# Exploring an antibody interface on a ribbon-helix-helix protein

The antibody Fv studied here covers a mostly helical surface of its target, a ribbon-helix-helix domain-containing protein from Alphaproteobacteria. A hydrophobic patch lies beside a histidine and an asparagine, flanked by acidic and basic side chains.

Target sequence: MEKTDLICKNIRIGTHRTSMRLENEIWSALEEIAHREHCKMNAICDLVNHNRPRELSLTAAVRLFIITYFRKAATEEGHFRAGHGKLATLLNTPSNPLPATTHPEISMQDGPRAE

Starting antibody: VH: QVQLVQSGAEVKKPGSSVKVSCKTSGGSFKHYPLNWVRQAPGQGPEWMGRVLPILDKINYAQKFQGRITITADKSTSTAYMELSSLTSEDTAIYYCAREANFWRGFELAYWGQGTLVTVSS VL: QSVLTQPPSASGTPGQRVTISCSGSSSKVRIDGVNWYQHLPGTAPKLLMSSNTNRASGVPARFSGSKSGTSASLAISGLRSEDEADYYCASWDYSTNEGVFGGGTKLTVL

Computed backbone of the complex, before any changes:
Amino acid sequence: MEKTDLICKNIRIGTHRTSMRLENEIWSALEEIAHREHCKMNAICDLVNHNRPRELSLTAAVRLFIITYFRKAATEEGHFRAGHGKLATLLNTPSNPLPATTHPEISMQDGPRAE
Amino acid sequence: QVQLVQSGAEVKKPGSSVKVSCKTSGGSFKHYPLNWVRQAPGQGPEWMGRVLPILDKINYAQKFQGRITITADKSTSTAYMELSSLTSEDTAIYYCAREANFWRGFELAYWGQGTLVTVSS
Amino acid sequence: QSVLTQPPSASGTPGQRVTISCSGSSSKVRIDGVNWYQHLPGTAPKLLMSSNTNRASGVPARFSGSKSGTSASLAISGLRSEDEADYYCASWDYSTNEGVFGGGTKLTVL
């Protein structure tokens, strides 16, 4: 799959069906949330649709929800393990420096920092 | 306009249970967390628990674990909070409150009128 | 006392500016910030502020919120007699998955 391709999937929102076009990484994140919450992806999308500001599209609101979800799980330990601190560090040292694969992990503990 | 209407005041004896209802109108019930908060005389508000009806996700305050039950009936847009083994220290006004948004944190935007529960012998 | 600490009382005269603090222990209040509620006797609590600084719909601009470190503040400028009420800060505690309220501040308008 090309990295710029959007994947189209049909999602049931209440009694309606709709389609969303999202990157594979976004679909994967949404699926991970569904597993963590022990629910169907449709239920998450329905929840996001009803909670979104009127001016945001469903796809924009889903992306915002996913970012918010994982930011609330981020911890100082997780940032440290990921090598966060300086932008140049990110460019020169991978956040998960494995020879053939990379799989950074972020803990759900303590959530993201407060405003 | 979202409205939350609660059941009427109750007088209870120690050792009994109370079940307070909260009906939502003018907006979606099942897509928003509904919280239960009480306030005893001379005390600050005390969070008791919440339900997100579409997922049946329930959180209870540890203080009430074992004697509180929160349920939601999506067909009637009504949530219920039942508190058992009542003592005089449970005398309070009980509120339901709906969050504005489930991901922006604990923002209780809409409140019911309150239900006075008096526990006396 | 509680996870969120407020002064038990505050006072001012009409026209003055009054500030009510809310300090949390550690990271519990850092994630979403705090919300502020006004509670007038005989009525349900009313949301004033969310996420430290966001004013709720219909709340006068003389109510404002701020944050510094682990502490948040509610400010009421141009104080009016109708502002006499109890004021509570609140937040979600992600370590226990519970809502928490401060002990409250009784505001008296002299």
């Amino acid at each position: 799959m090309e990295k710029t391709d959007l994947i189209c999937k049909n999602i049931r929102i209440g009694t309606h069906r709709t389609s969303m076009r999202l990157e594979n990484e976004i679909w994967s994140a949404l699926e991970e949330i569904a597993h963590r919450e022990h629910c169907k992806m449709n239920a998450i999308c329905d929840l996001v649709n009803h909670n979104r500001p009127r001016e945001l599209s469903l796809t924009a609101a889903v992306r915002l929800f996913i970012i918010t979800y994982f930011r609330k799980a981020a911890t100082e330990e997780g940032h440290f393990r990921a090598g966060h601190g300086k932008l140049a560090t990110l460019l020169n040292t991978p956040s998960n420096p494995l020879p053939a694969t990379t799989h950074p992990e972020i803990s759900m503990q303590d959530g993201p920092r407060a405003e | 306009q979202v409205q939350l209407v609660q059941s009427g005041a109750e007088v209870k004896k120690p050792g009994s249970s109370v079940k307070v209802s909260c009906k939502t109108s003018g907006g979606s019930f099942k897509h928003y967390p509904l919280n239960w908060v009480r306030q005893a005389p001379g005390q600050g508000p005390e969070w008791m628990g919440r339900v997100l009806p579409i997922l049946d996700k329930i959180n209870y305050a540890q203080k009430f674990q074992g004697r509180i039950t929160i349920t939601a009936d999506k067909s009637t847009s009504t949530a219920y909070m039942e508190l058992s083994s009542l003592t005089s220290e449970d005398t309070a006004i009980y509120y339901c409150a709906r969050e504005a948004n489930f991901w922006r944190g604990f923002e209780l935007a809409y409140w019911g009128q309150g239900t006075l529960v008096t526990v006396s012998s | 006392q509680s996870v969120l600490t407020q002064p038990p009382s505050a006072s001012g005269t009409p026209g003055q500016r009054v500030t009510i603090s809310c300090s949390g222990s550690s990271s519990k209040v850092r994630i979403d910030g705090v919300n502020w509620y006004q509670h007038l006797p005989g009525t349900a609590p009313k949301l004033l502020m969310s996420s430290n600084t966001n004013r709720a719909s219909g709340v006068p601009a003389r109510f404002s919120g701020s944050k510094s470190g682990t502490s948040a503040s509610l400010a009421i400028s141009g104080l009016r007699s109708e502002d006499e009420a109890d004021y509570y800060c609140a937040s979600w505690d992600y370590s226990t998955n519970e809502g928490v309220f401060g002990g409250g501040t009784k505001l008296t308008v002299l």

All structures and binding changes here are computed predictions, not measurements. Numbering is sequential along each chain, and antibody residues are marked heavy or light. Each variant is made from the best design so far, called the parent.

## Heavy Y32W + heavy K57Y

Will these mutations let the antibody engage the target more strongly?

Result: No, it is predicted to engage less strongly.

In the parent, heavy Y32 hydrogen-bonds to the backbone of target H50 and rests against target N51, while heavy K57 forms a salt bridge with target E37. Tyrosine cannot supply that charge, and tryptophan may crowd its site. The variant has no reliable pose to confirm either idea, and the parent stays.

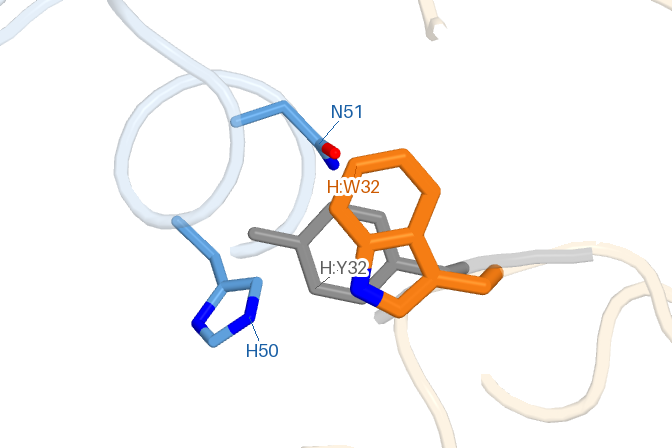
Heavy Y32W beside target H50 and N51, with the old side chain gray, the new one orange and target residues blue. These views use one predicted model apiece and draw its polar contacts as dashes; the text follows the consensus of the predictions, so the two can differ.

## Heavy N101Y + heavy F102L

Would this variant bind more weakly than the parent, or more strongly?

Result: More weakly, the prediction suggests.

Both residues lie in CDR-H3 and hydrogen-bond with target N51, heavy F102 doing so through its backbone. Its ring also covers hydrophobic target L47, V48 and F65. Leucine may fit that patch poorly, or tyrosine may disturb the loop, but the variant cannot be placed with confidence. Neither mutation is kept.

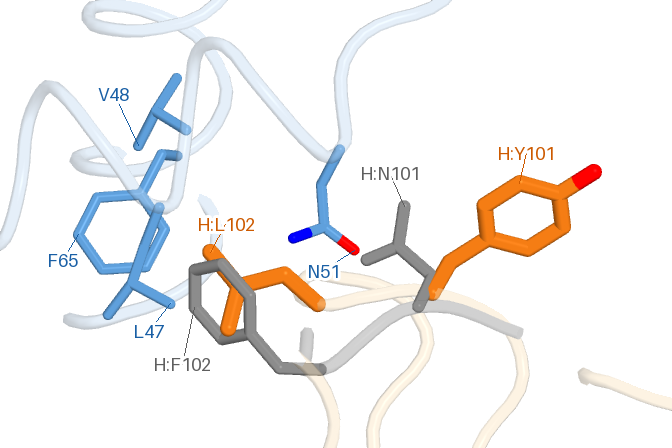
Heavy N101Y + heavy F102L with target L47, V48, N51 and F65.

## Heavy G105D + light I31Y

True or false: these mutations would cost the antibody some binding.

Result: False; predicted binding improves greatly.

Heavy G105 only grazes target K72, whereas aspartate forms a salt bridge with it. Light I31 brushes target P112, whereas tyrosine lies against target R71 and K72. An acid and an aromatic ring both plausibly suit these long, positive side chains, though their contributions are not separated. The antibody also shifts, and heavy K30 pairs with target D46. This variant becomes the parent.

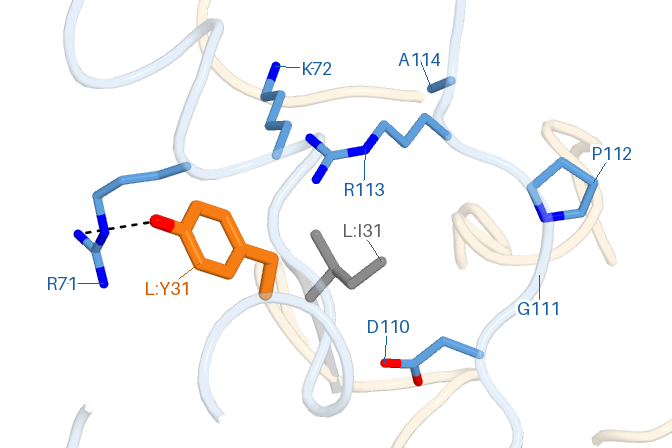
Light I31Y with target residues including R71, K72 and P112.

## Heavy W103F + light Y31I

How is binding affected by this pair?

Result: Negatively, according to the prediction.

Heavy W103 touches target N51, L64 and F65 and hydrogen-bonds to the target N51 backbone. Phenylalanine, smaller and without a ring NH, loses that bond and the target L64 contact. A backbone bond to target K72 also goes as the pose moves. Isoleucine at light 31 lets go of target R71 and K72, so either mutation could be responsible. The parent stays.

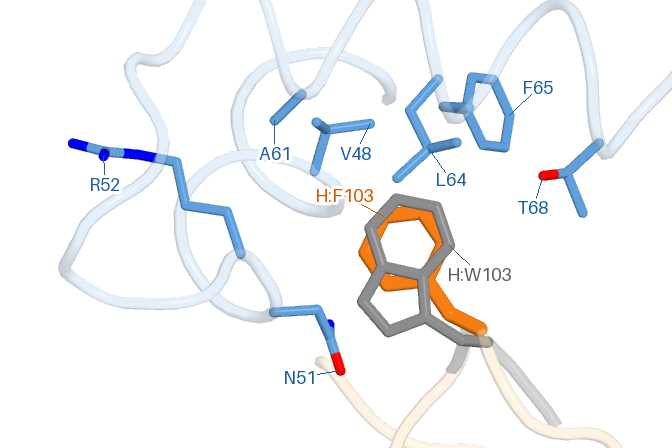
Heavy W103F with target residues including N51, L64 and F65.

## Heavy S28M + heavy D105W

Do you think these mutations leave the target bound more firmly?

Result: No, the modelled hold is far less firm.

Heavy S28 hardly reaches target H50, but heavy D105 supplies the salt bridge to target K72. Exchanging that charge for a bulky neutral ring seems the likelier cause, although no dependable pose emerges and methionine may contribute. Both mutations are dropped.

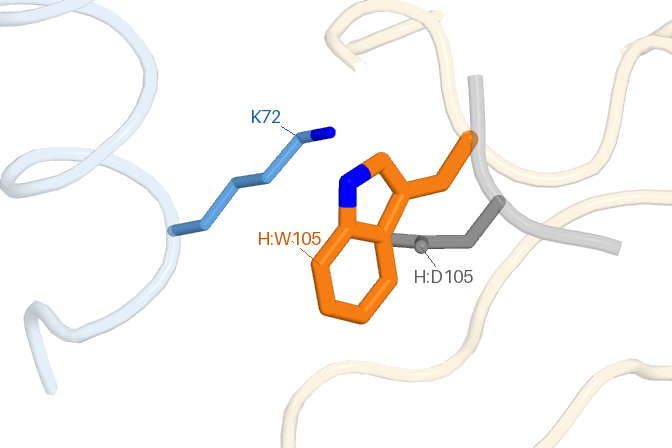
Heavy D105W beside target K72.

## Heavy W103Y + light S95L

Does this variant hold on to the target more tightly?

Result: Seemingly not; its predicted grip loosens.

Tyrosine at heavy 103 still touches target N51, L64 and F65, but the hydrogen bonds to target N51 and K72 disappear. Light 95 makes no lasting contact before or after. As with phenylalanine, an aromatic ring alone appears insufficient to replace tryptophan. The parent stays.

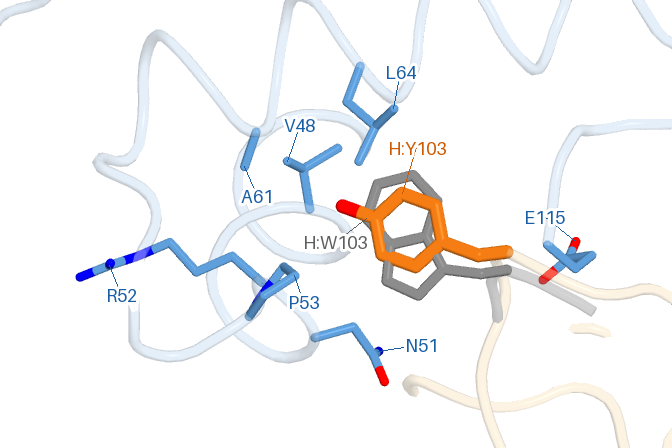
Heavy W103Y with target residues including N51, P53 and L64.

## Heavy L55V + light R30M

Will this pair let the antibody engage the target more strongly?

Result: No, weaker engagement is predicted.

Heavy L55, in CDR-H2, spans target C39, A43 and L47; the shorter valine reaches only C39. Methionine at light 30 gives up arginine's charge and its faint contact with target E76. These losses may outweigh gains elsewhere, including a hydrogen bond from light Y94 to target K72. Neither mutation is kept.

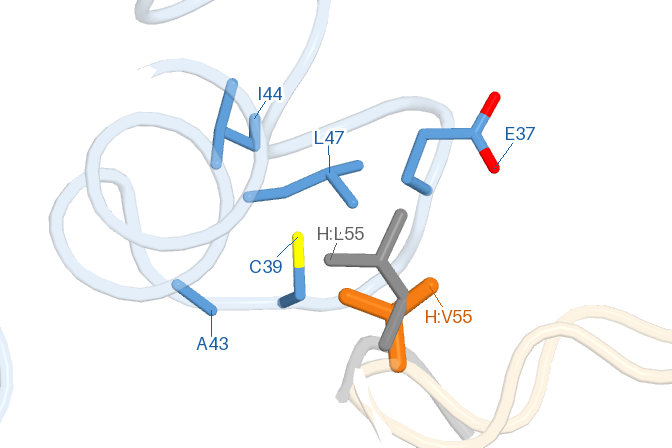
Heavy L55V with target residues including C39, A43 and L47.

## Heavy H31N + heavy Y32H + heavy F102I

Would this variant bind more weakly than the parent, or more strongly?

Result: More strongly, by the prediction.

Heavy I102 keeps phenylalanine's contacts with target L47, N51 and F65 and adds a backbone hydrogen bond to target K72. Its compact, branched shape may seat the loop better. In CDR-H1, heavy N31 and H32 still touch target H50, but the earlier side-chain hydrogen bonds to target D46 and H50 are lost. The gain belongs to the combination, which becomes the parent.

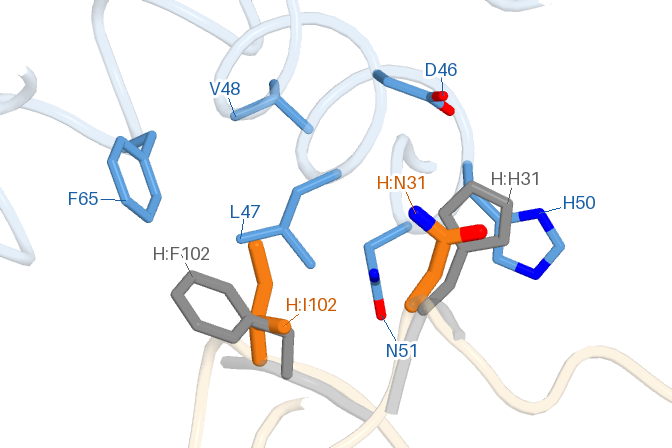
Heavy H31N + heavy F102I with target residues including L47, H50, N51 and F65.

## Heavy N31R + heavy I102L + light Y31W

True or false: this combination would cost the antibody some binding.

Result: True, and the predicted loss is large.

Heavy R31 gains a salt bridge to target D46, but heavy K30 loses its own, and heavy I54 leaves target A43 and D46. Arginine may simply displace its neighbours. Heavy L102 and light W31 keep their predecessors' partners, so the contacts do not fully explain the size of the drop. The parent stays.

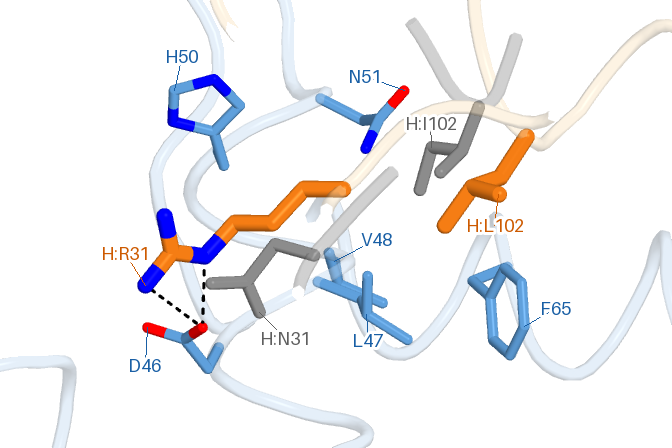
Heavy N31R + heavy I102L with target residues including D46, L47, N51 and F65.

## Heavy H32Q + heavy L55R

How do these mutations affect binding?

Result: Very negatively, in the prediction.

In the parent, heavy H32 leans on target H50, and heavy L55 on target C39 and A43. Glutamine removes a ring, while arginine brings a long, charged side chain to a small nonpolar site. Either could hurt, but the variant's placement is too uncertain to tell. Both are discarded.

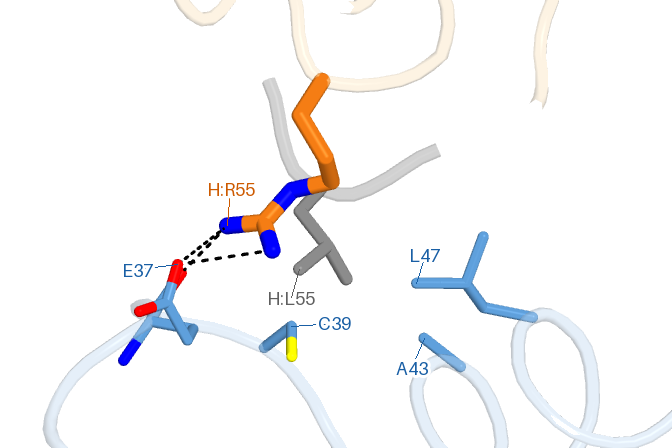
Heavy L55R with target E37, C39, A43 and L47.

## Heavy N101I + heavy D105N + light R30D

Would you expect this variant to bind the target more firmly than the parent does?

Result: No, it is computed to bind far less firmly.

Heavy N101 only skims target N51, and light R30 has no stable partner. Heavy D105, however, pairs with target K72, and asparagine keeps its size while removing its charge. This again suggests that the salt bridge matters, though the other mutations and the lack of a trustworthy pose leave doubt. The parent stays.

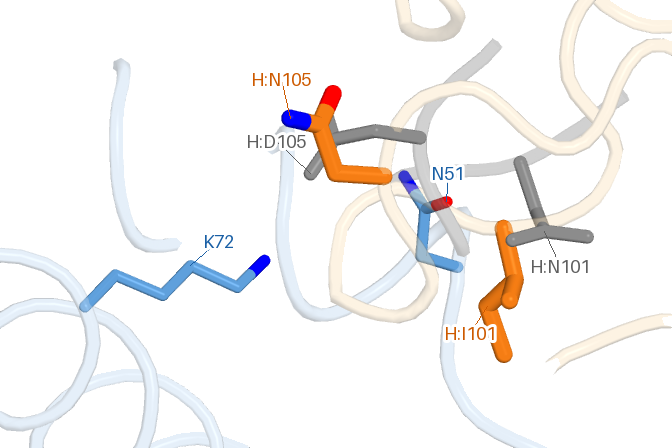
Heavy N101I + heavy D105N with target N51 and K72.

## Heavy S28Q + heavy I54T + heavy L55I

Does this variant grip the target more tightly?

Result: Seemingly not; its predicted grip stays similar.

Heavy Q28 touches target H50 as serine does. Heavy T54 keeps target A43 but loses D46 and L47, while heavy I55 keeps target C39 and trades A43 for E37. This region may tolerate modest changes, or the effects may cancel. The parent is retained.

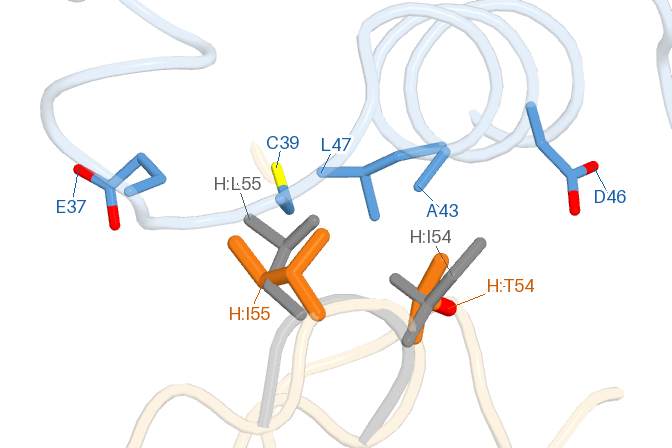
Heavy I54T + heavy L55I with target E37, C39, A43, D46 and L47.

## Heavy N31H + light T96V

Will these mutations let the antibody engage the target more strongly?

Result: Yes, stronger engagement is predicted.

Restoring histidine at heavy 31 recovers hydrogen bonds to target D46 and H50 that asparagine does not make, and preserves the backbone bond to target N51. Heavy L55 also regains target L47. Light 96 has no consistent contact in either form, so histidine is the likelier contributor, although it is not tested alone. Both mutations carry forward.

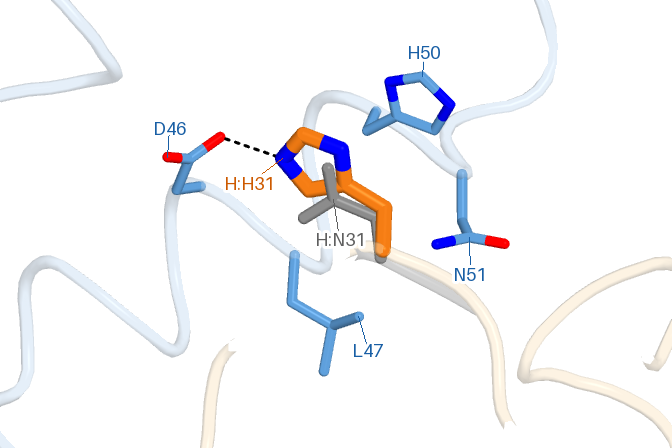
Heavy N31H with target D46, L47, H50 and N51.

## Heavy H32Y + heavy I102F

Would restoring these starting residues make binding weaker or stronger?

Result: Much weaker, the prediction indicates.

Heavy Y32 touches and hydrogen-bonds to target H50, as histidine does in the parent. Heavy F102 loses isoleucine's contact with target V48 and its backbone bond to target K72. The antibody shifts, and heavy S28 leaves target H50. The larger ring at heavy 102 may unseat the loop, but heavy 32 could share the blame. The parent stays.

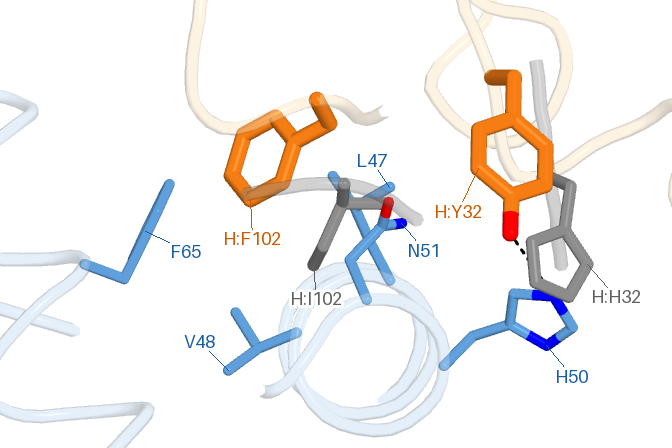
Heavy H32Y + heavy I102F with target L47, V48, H50, N51 and F65.

## What this target wants from a binder

The best design is the heavy N31H + light T96V variant, predicted to bind far better than the start, with a confidently modelled interface. Its net mutations are heavy Y32H + heavy F102I + heavy G105D + light I31Y + light T96V.

Final antibody: VH: QVQLVQSGAEVKKPGSSVKVSCKTSGGSFKHHPLNWVRQAPGQGPEWMGRVLPILDKINYAQKFQGRITITADKSTSTAYMELSSLTSEDTAIYYCAREANIWRDFELAYWGQGTLVTVSS VL: QSVLTQPPSASGTPGQRVTISCSGSSSKVRYDGVNWYQHLPGTAPKLLMSSNTNRASGVPARFSGSKSGTSASLAISGLRSEDEADYYCASWDYSVNEGVFGGGTKLTVL

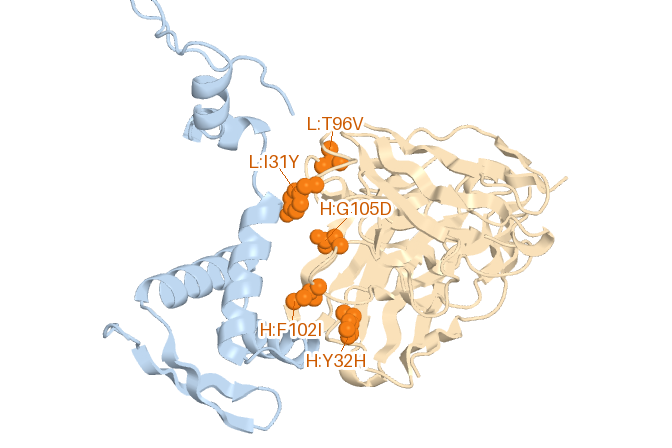
The final complex, with the target pale blue, the antibody pale orange and side chains that differ from the start as orange spheres.

The predictions favor a CDR-H3 that combines packing with polar bonds: isoleucine at heavy 102 against target L47, V48 and F65, tryptophan at heavy 103 bonding to the target N51 backbone, and aspartate at heavy 105 opposite target K72. Around it, they favor histidines at heavy 31 and 32 by target H50, a medium-sized aliphatic residue at heavy 55 by target C39, lysine at heavy 57 facing target E37, and tyrosine at light 31 against target R71.

They disfavor variants that remove the charge at heavy 57 or 105, shrink the ring at heavy 103, put leucine or phenylalanine at heavy 102, shorten heavy 55 to valine, or place arginine at heavy 31 or 55. Because every variant combines mutations, each of these preferences remains an inference.